Scientist: What is the starting design, and how does it sit on its target?

The target is a bacterial DUF35 domain-containing protein: MSPEIANHWRLRKQRLRLIGEICLNCEVVIFPPRDICPNCNQEARTPYELSGKGNVESWALVDRDEAPPRFKKQAPYIVAHIRTEEGPVITARLTDLNWREIKVPDGNGDWFWRKEYDVKKGMPVEAVTRLYFEDGERGPLIYGYKFRPPIRQITQTGSPVHSQGSS

The binder is a 76-residue minibinder: MLEEILKKLKEARNKAHDLWDNLLKEHWEAKEKGGDPNARALFIFVIYAFHLYNMLFELIEKVKEEIKKEKEKENQ

Predicted starting complex, target first:
């Protein structure tokens, strides 16, 4: 294991797990971590690992002009605001979405193909670990959570289902 | 003085978290009114506030790493 990979393991644990907090006074779940309960202002440092399950409340395709500088080269990509089972909303990219191509007029009497991703308000999603970006040409790979549609267990219910990852 | 810097960064992180929460509420209110032209812009603002929080979180983790390295050198 390279020294840079080893150095990133502590940061990876924080990025790879949805570790929030729970306020022992209010019993609210807090994400992302902030040490202080936003409801009652008491100290709330008790770790709480969220299940990673939730539903899309809103989403948008983020283009290059809109993307934060750190992520412009990865645009376009889809971001969602996800209501978790535990209550907090998480802002995160979606991945592993089914998609199809559609024709879109180009304004000049022609058309071009565009991917249309299968995303709807209310759809269930779950957290997964995915590559976010490379930290420089020779730096380490940076991983974090993204959300995807749930994967059916094919060995329990019947015929295989094929899906193709995207991000 | 890394510990004092860490304390100040955690305060800044919490202000970024508050901003993110407030922008998210504004976004939901704009969506509920229907046709509010600000709903898209607020969606984007929430994304940037989230990244601000994450940048502060990353810096906090780097400072924690430097504090840990100093303690390891003291124990040699």

Colleague: Every structure and binding outcome here is computed, not measured. The binder lays two helices against the target. On the first, R13, N14, H17 and D18 meet the target's P32 to D35 loop, while W20 and L24 reach its strands. On the second, F43, V46 and F50 rest on those strands, and R40, I44 and Y48 gather around target E66.

Scientist: The first trial is R40Y+F43W. What happens?

Colleague: Predicted binding is greatly reduced. Binder R40 originally forms a salt bridge with target E66 and a hydrogen bond to the L61 backbone, while F43 covers target S58, W59, A60, V79 and H81. The variant cannot be placed reliably, so lost charge and crowding are only plausible causes.

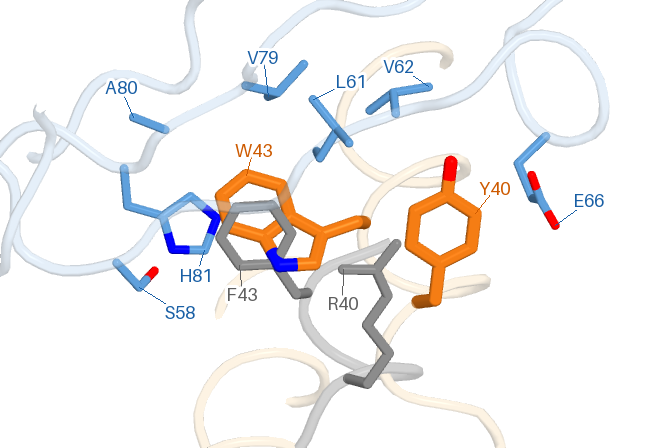
R40Y+F43W near target S58, L61, E66 and H81, with old side chains gray, new ones orange and target residues blue. These views use one predicted model apiece and draw its polar contacts as dashes; only those that persist from model to model count as bonds in the text.

Scientist: What about Y53Q+E58Y, farther along the second helix?

Colleague: The pair is predicted to be tolerated, without gain. Binder Y53 lies against target P32 and hydrogen-bonds to the P33 backbone, whereas glutamine only grazes P32. Y58 trades a salt bridge with target R70 for a faint touch on P140. Those original contacts seem dispensable, but the starting design stays.

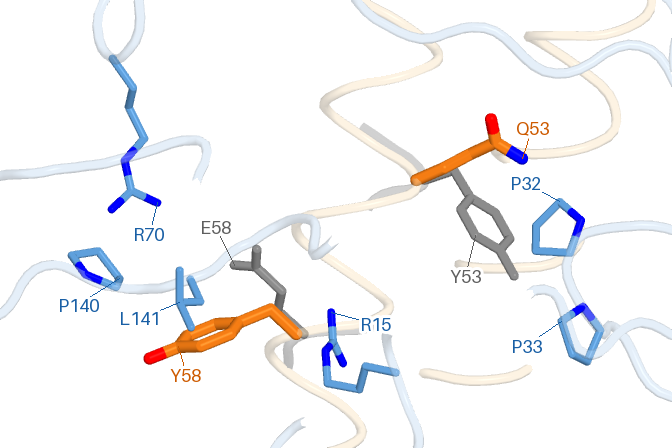
Y53Q+E58Y with target P32, P33, R70 and P140.

Scientist: And R40V+F43A?

Colleague: Computed binding goes down sharply. Valine cannot reproduce arginine's polar bonds, and alanine offers the target's strands little of the ring's surface. No dependable bound arrangement emerges, and the two effects cannot be separated.

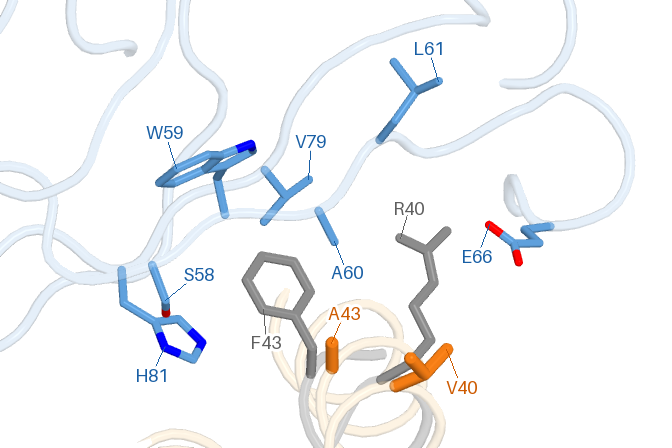
R40V+F43A with target A60, L61, E66, V79 and H81.

Scientist: How does F43L+F50Y fare?

Colleague: It is predicted to be severely damaging. Of the target patch under binder F43, leucine holds only A60. Y50 still meets target T91, but the binder shifts and its V46 leaves target H81. The broad ring at 43 may help seat the helix, though the new hydroxyl at 50 could also contribute.

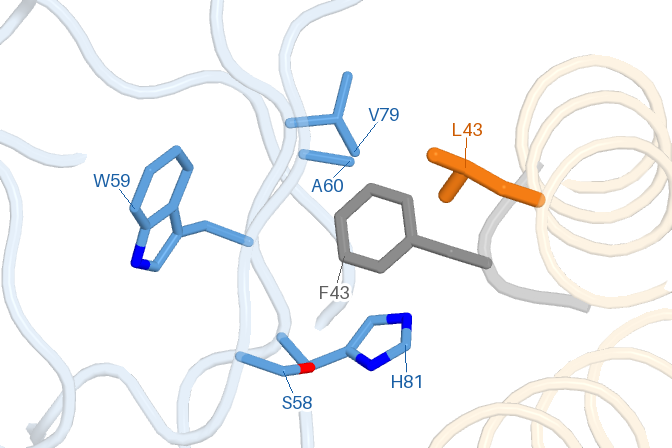
F43L with target S58, W59, A60, V79 and H81.

Scientist: What does I44F+Y48F+E61D do?

Colleague: That variant is far less likely to bind, by the model. Binder I44 normally leans on target E66, Y48 hydrogen-bonds to the backbone of target E66 and A67, and E61 has no stable partner. Losing the tyrosine hydroxyl or adding bulk at 44 might be responsible, but the variant's placement is too uncertain to tell.

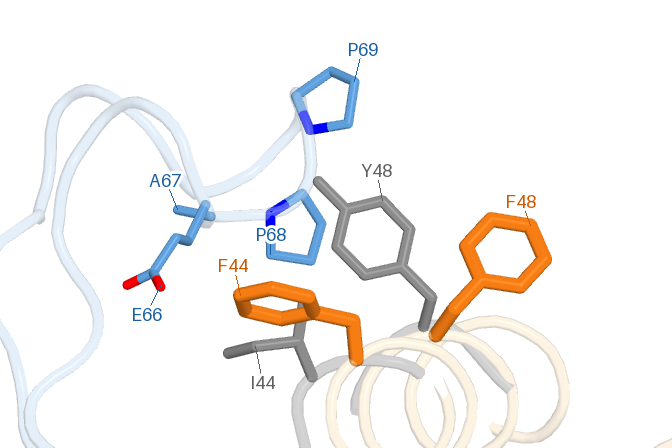
I44F+Y48F laid onto the earlier design's pose, with target E66, A67, P68 and P69.

Scientist: On the first helix, what comes of K10R+D18R?

Colleague: Predicted binding is reduced. Binder R10 turns a marginal contact with target D35 into a salt bridge but approaches target R45. R18 replaces a salt bridge to target R34 with a neighboring positive charge. Repulsion probably outweighs the gain.

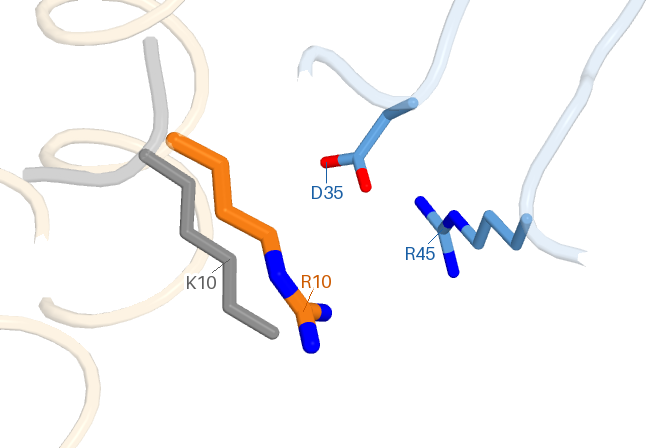
K10R with target D35 and R45.

Scientist: And the trial of G35D+V46T?

Colleague: It is predicted to be advantageous and becomes the best design so far. Threonine is shaped like valine, so binder T46 stays against target H81 while adding a hydrogen bond to it. Binder F43 also gains target A80. The binder's loop position 35 has no lasting contact before or after, making T46 the likelier contributor, though it is not isolated.

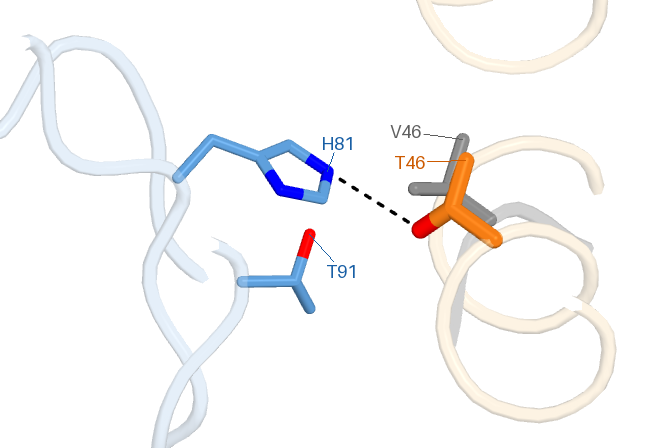
V46T with target H81 and T91.

Scientist: Building on that, what about L24F+H27V+I47V?

Colleague: Predicted binding is essentially unchanged, and the substitutions are not kept. Binder F24 still covers target H81 and V89, and V47 still meets target V79, suggesting some freedom in hydrophobic size. V27 gives up histidine's hydrogen bond to target S58 with no evident net cost.

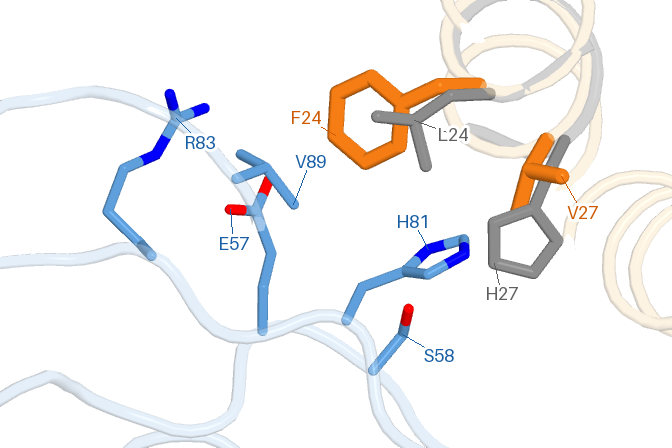
L24F+H27V with target S58, H81 and V89.

Scientist: How does W20Y+F50W turn out?

Colleague: Computed binding goes up, and both are carried forward. Binder F50 only skims the target in the preceding design, whereas W50 nestles against F31, P32, I90 and T91 and hydrogen-bonds to the T91 backbone. Binder Y20 keeps a hydrogen bond to target T91 and adds bonds to the V89 and T91 backbone. Rings bearing polar groups appear to suit this strand.

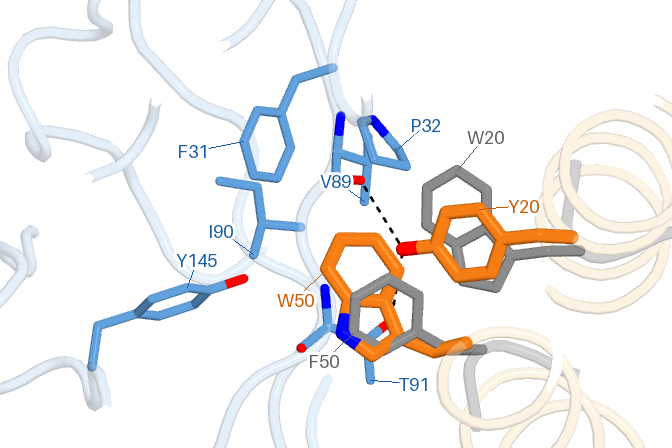
W20Y+F50W with target F31, P32, V89, I90 and T91.

Scientist: What follows from R13I+W50F+E65S?

Colleague: The combination is predicted to be damaging. Binder I13 loses arginine's hold on target R34 and D35, while F50 retains only P32 from tryptophan's patch and has no ring NH to donate. S65 drops a light touch on target N7. The first two losses look more important.

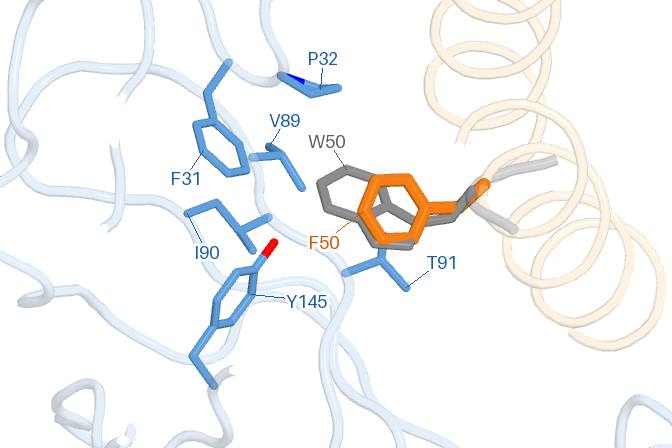
W50F with target F31, P32, I90 and T91.

Scientist: And H51D+E61F?

Colleague: This one is about as likely to bind as the best design so far, by the model, and is not adopted. Binder D51 exchanges packing against target P68 and F71 for a salt bridge to R70, which binder E58 also engages. F61 loses glutamate's contact with target L11. The gains and losses may cancel.

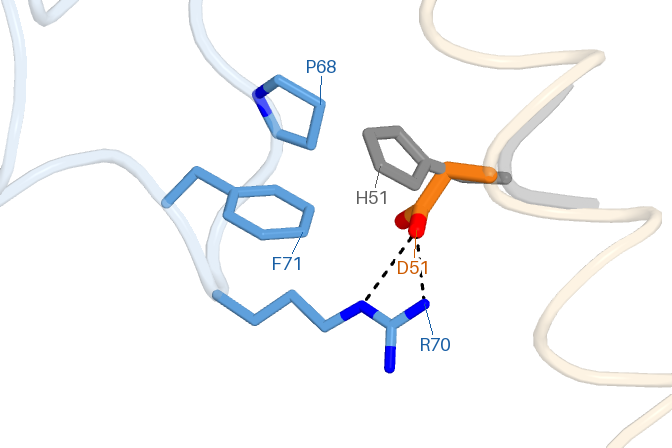
H51D with target P68, R70 and F71.

Scientist: What happens with Y53I+E61F+K62M?

Colleague: Predicted binding is improved, giving a new best design so far. Binder I53 keeps target P32 but releases P33, and binder F57 settles onto both prolines, perhaps using the room tyrosine leaves. Binder K10 gains a salt bridge to target D35, although R13 and H17 lose hydrogen bonds to that loop's backbone. Neither F61 nor M62 steadily touches the target, so contacts do not explain any part they play.

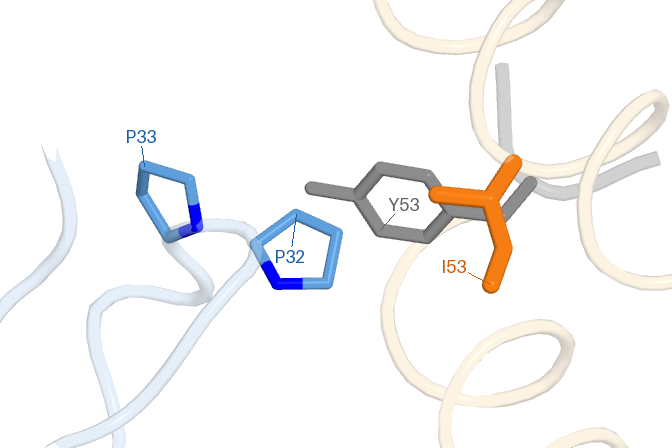
Y53I with target P32 and P33.

Scientist: How about N14Y+W50Q?

Colleague: Computed binding goes down. Binder Y14 reaches target I36 but gives up asparagine's bond to the R34 backbone, and binder D21 replaces D18 as R34's salt-bridge partner. Q50 merely brushes target P32 and T91, suggesting that a polar group cannot stand in for the large ring, though either substitution could be costly.

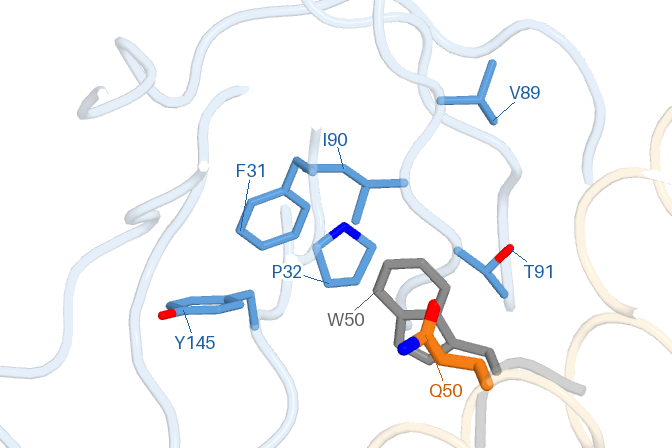
W50Q with target F31, P32, I90 and T91.

Scientist: What is the result of R40K+T46I?

Colleague: The design is less likely to bind, by the model. Binder K40 preserves the salt bridge to target E66 but not the bond to the L61 backbone. I46 still touches target H81 but cannot hydrogen-bond to it. Charge and packing alone may not be enough.

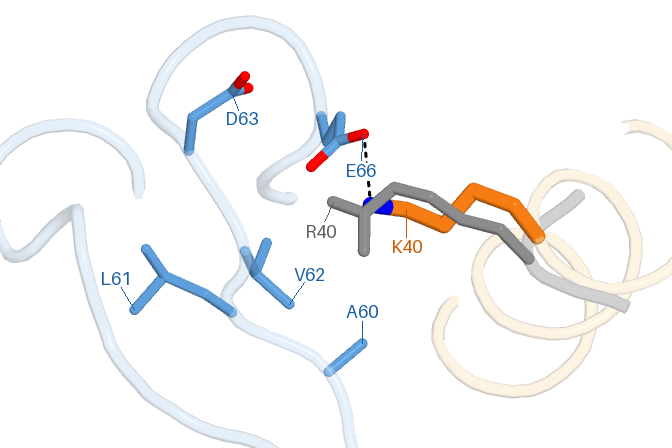
R40K with target L61 and E66.

Scientist: And R13M+L24K?

Colleague: Here predicted binding is reduced. Binder M13 stays against target R34 but has no charge to pair with target D35. K24 keeps target V89 and loses H81, and binder Y20 loses its bond to the V89 backbone. Both the missing salt bridge and the charge at a packing site could matter.

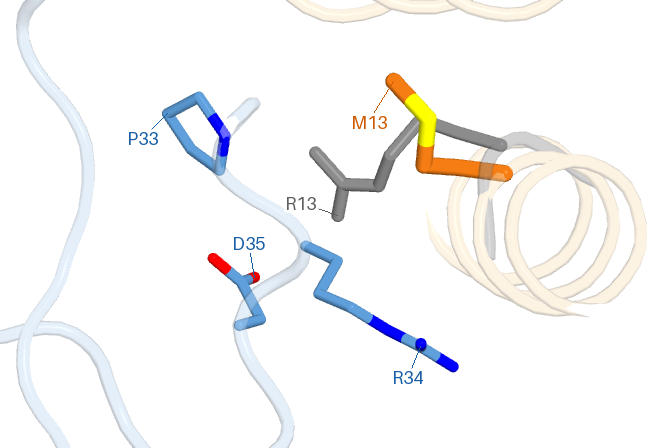
R13M with target P33, R34 and D35.

Scientist: Which design is best overall?

Colleague: The one carrying W20Y+G35D+V46T+F50W+Y53I+E61F+K62M. Its predicted binding is greatly improved over the start, and its interface is modelled with confidence.

Its sequence is: MLEEILKKLKEARNKAHDLYDNLLKEHWEAKEKGDDPNARALFIFTIYAWHLINMLFELIFMVKEEIKKEKEKENQ

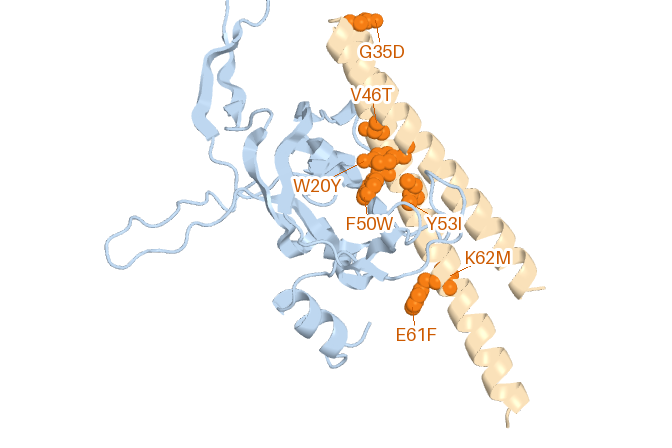
The final complex, with the target pale blue, the binder pale orange and side chains that differ from the start as orange spheres.

Scientist: So what does this target want from a binder?

Colleague: Since the substitutions come in groups, individual preferences are inferences. Over the target's strands, the predictions favor broad packing combined with hydrogen bonds: binder F43 across the patch around A60, a hydrophobic residue at 24, T46 against H81, and Y20 and W50 at T91. At the target's loop, they favor binder R13 opposite D35, N14 and D18 beside R34, and nonpolar I53 and F57 on the prolines. Near target E66, they favor binder R40 and Y48, whose side chains bond to the backbone.

Binder positions 27, 51 and 58 look more permissive. The predictions argue against shrinking F43 or W50, removing the polar bonds at 13, 40, 46 or 48, and placing positive charge next to target R34.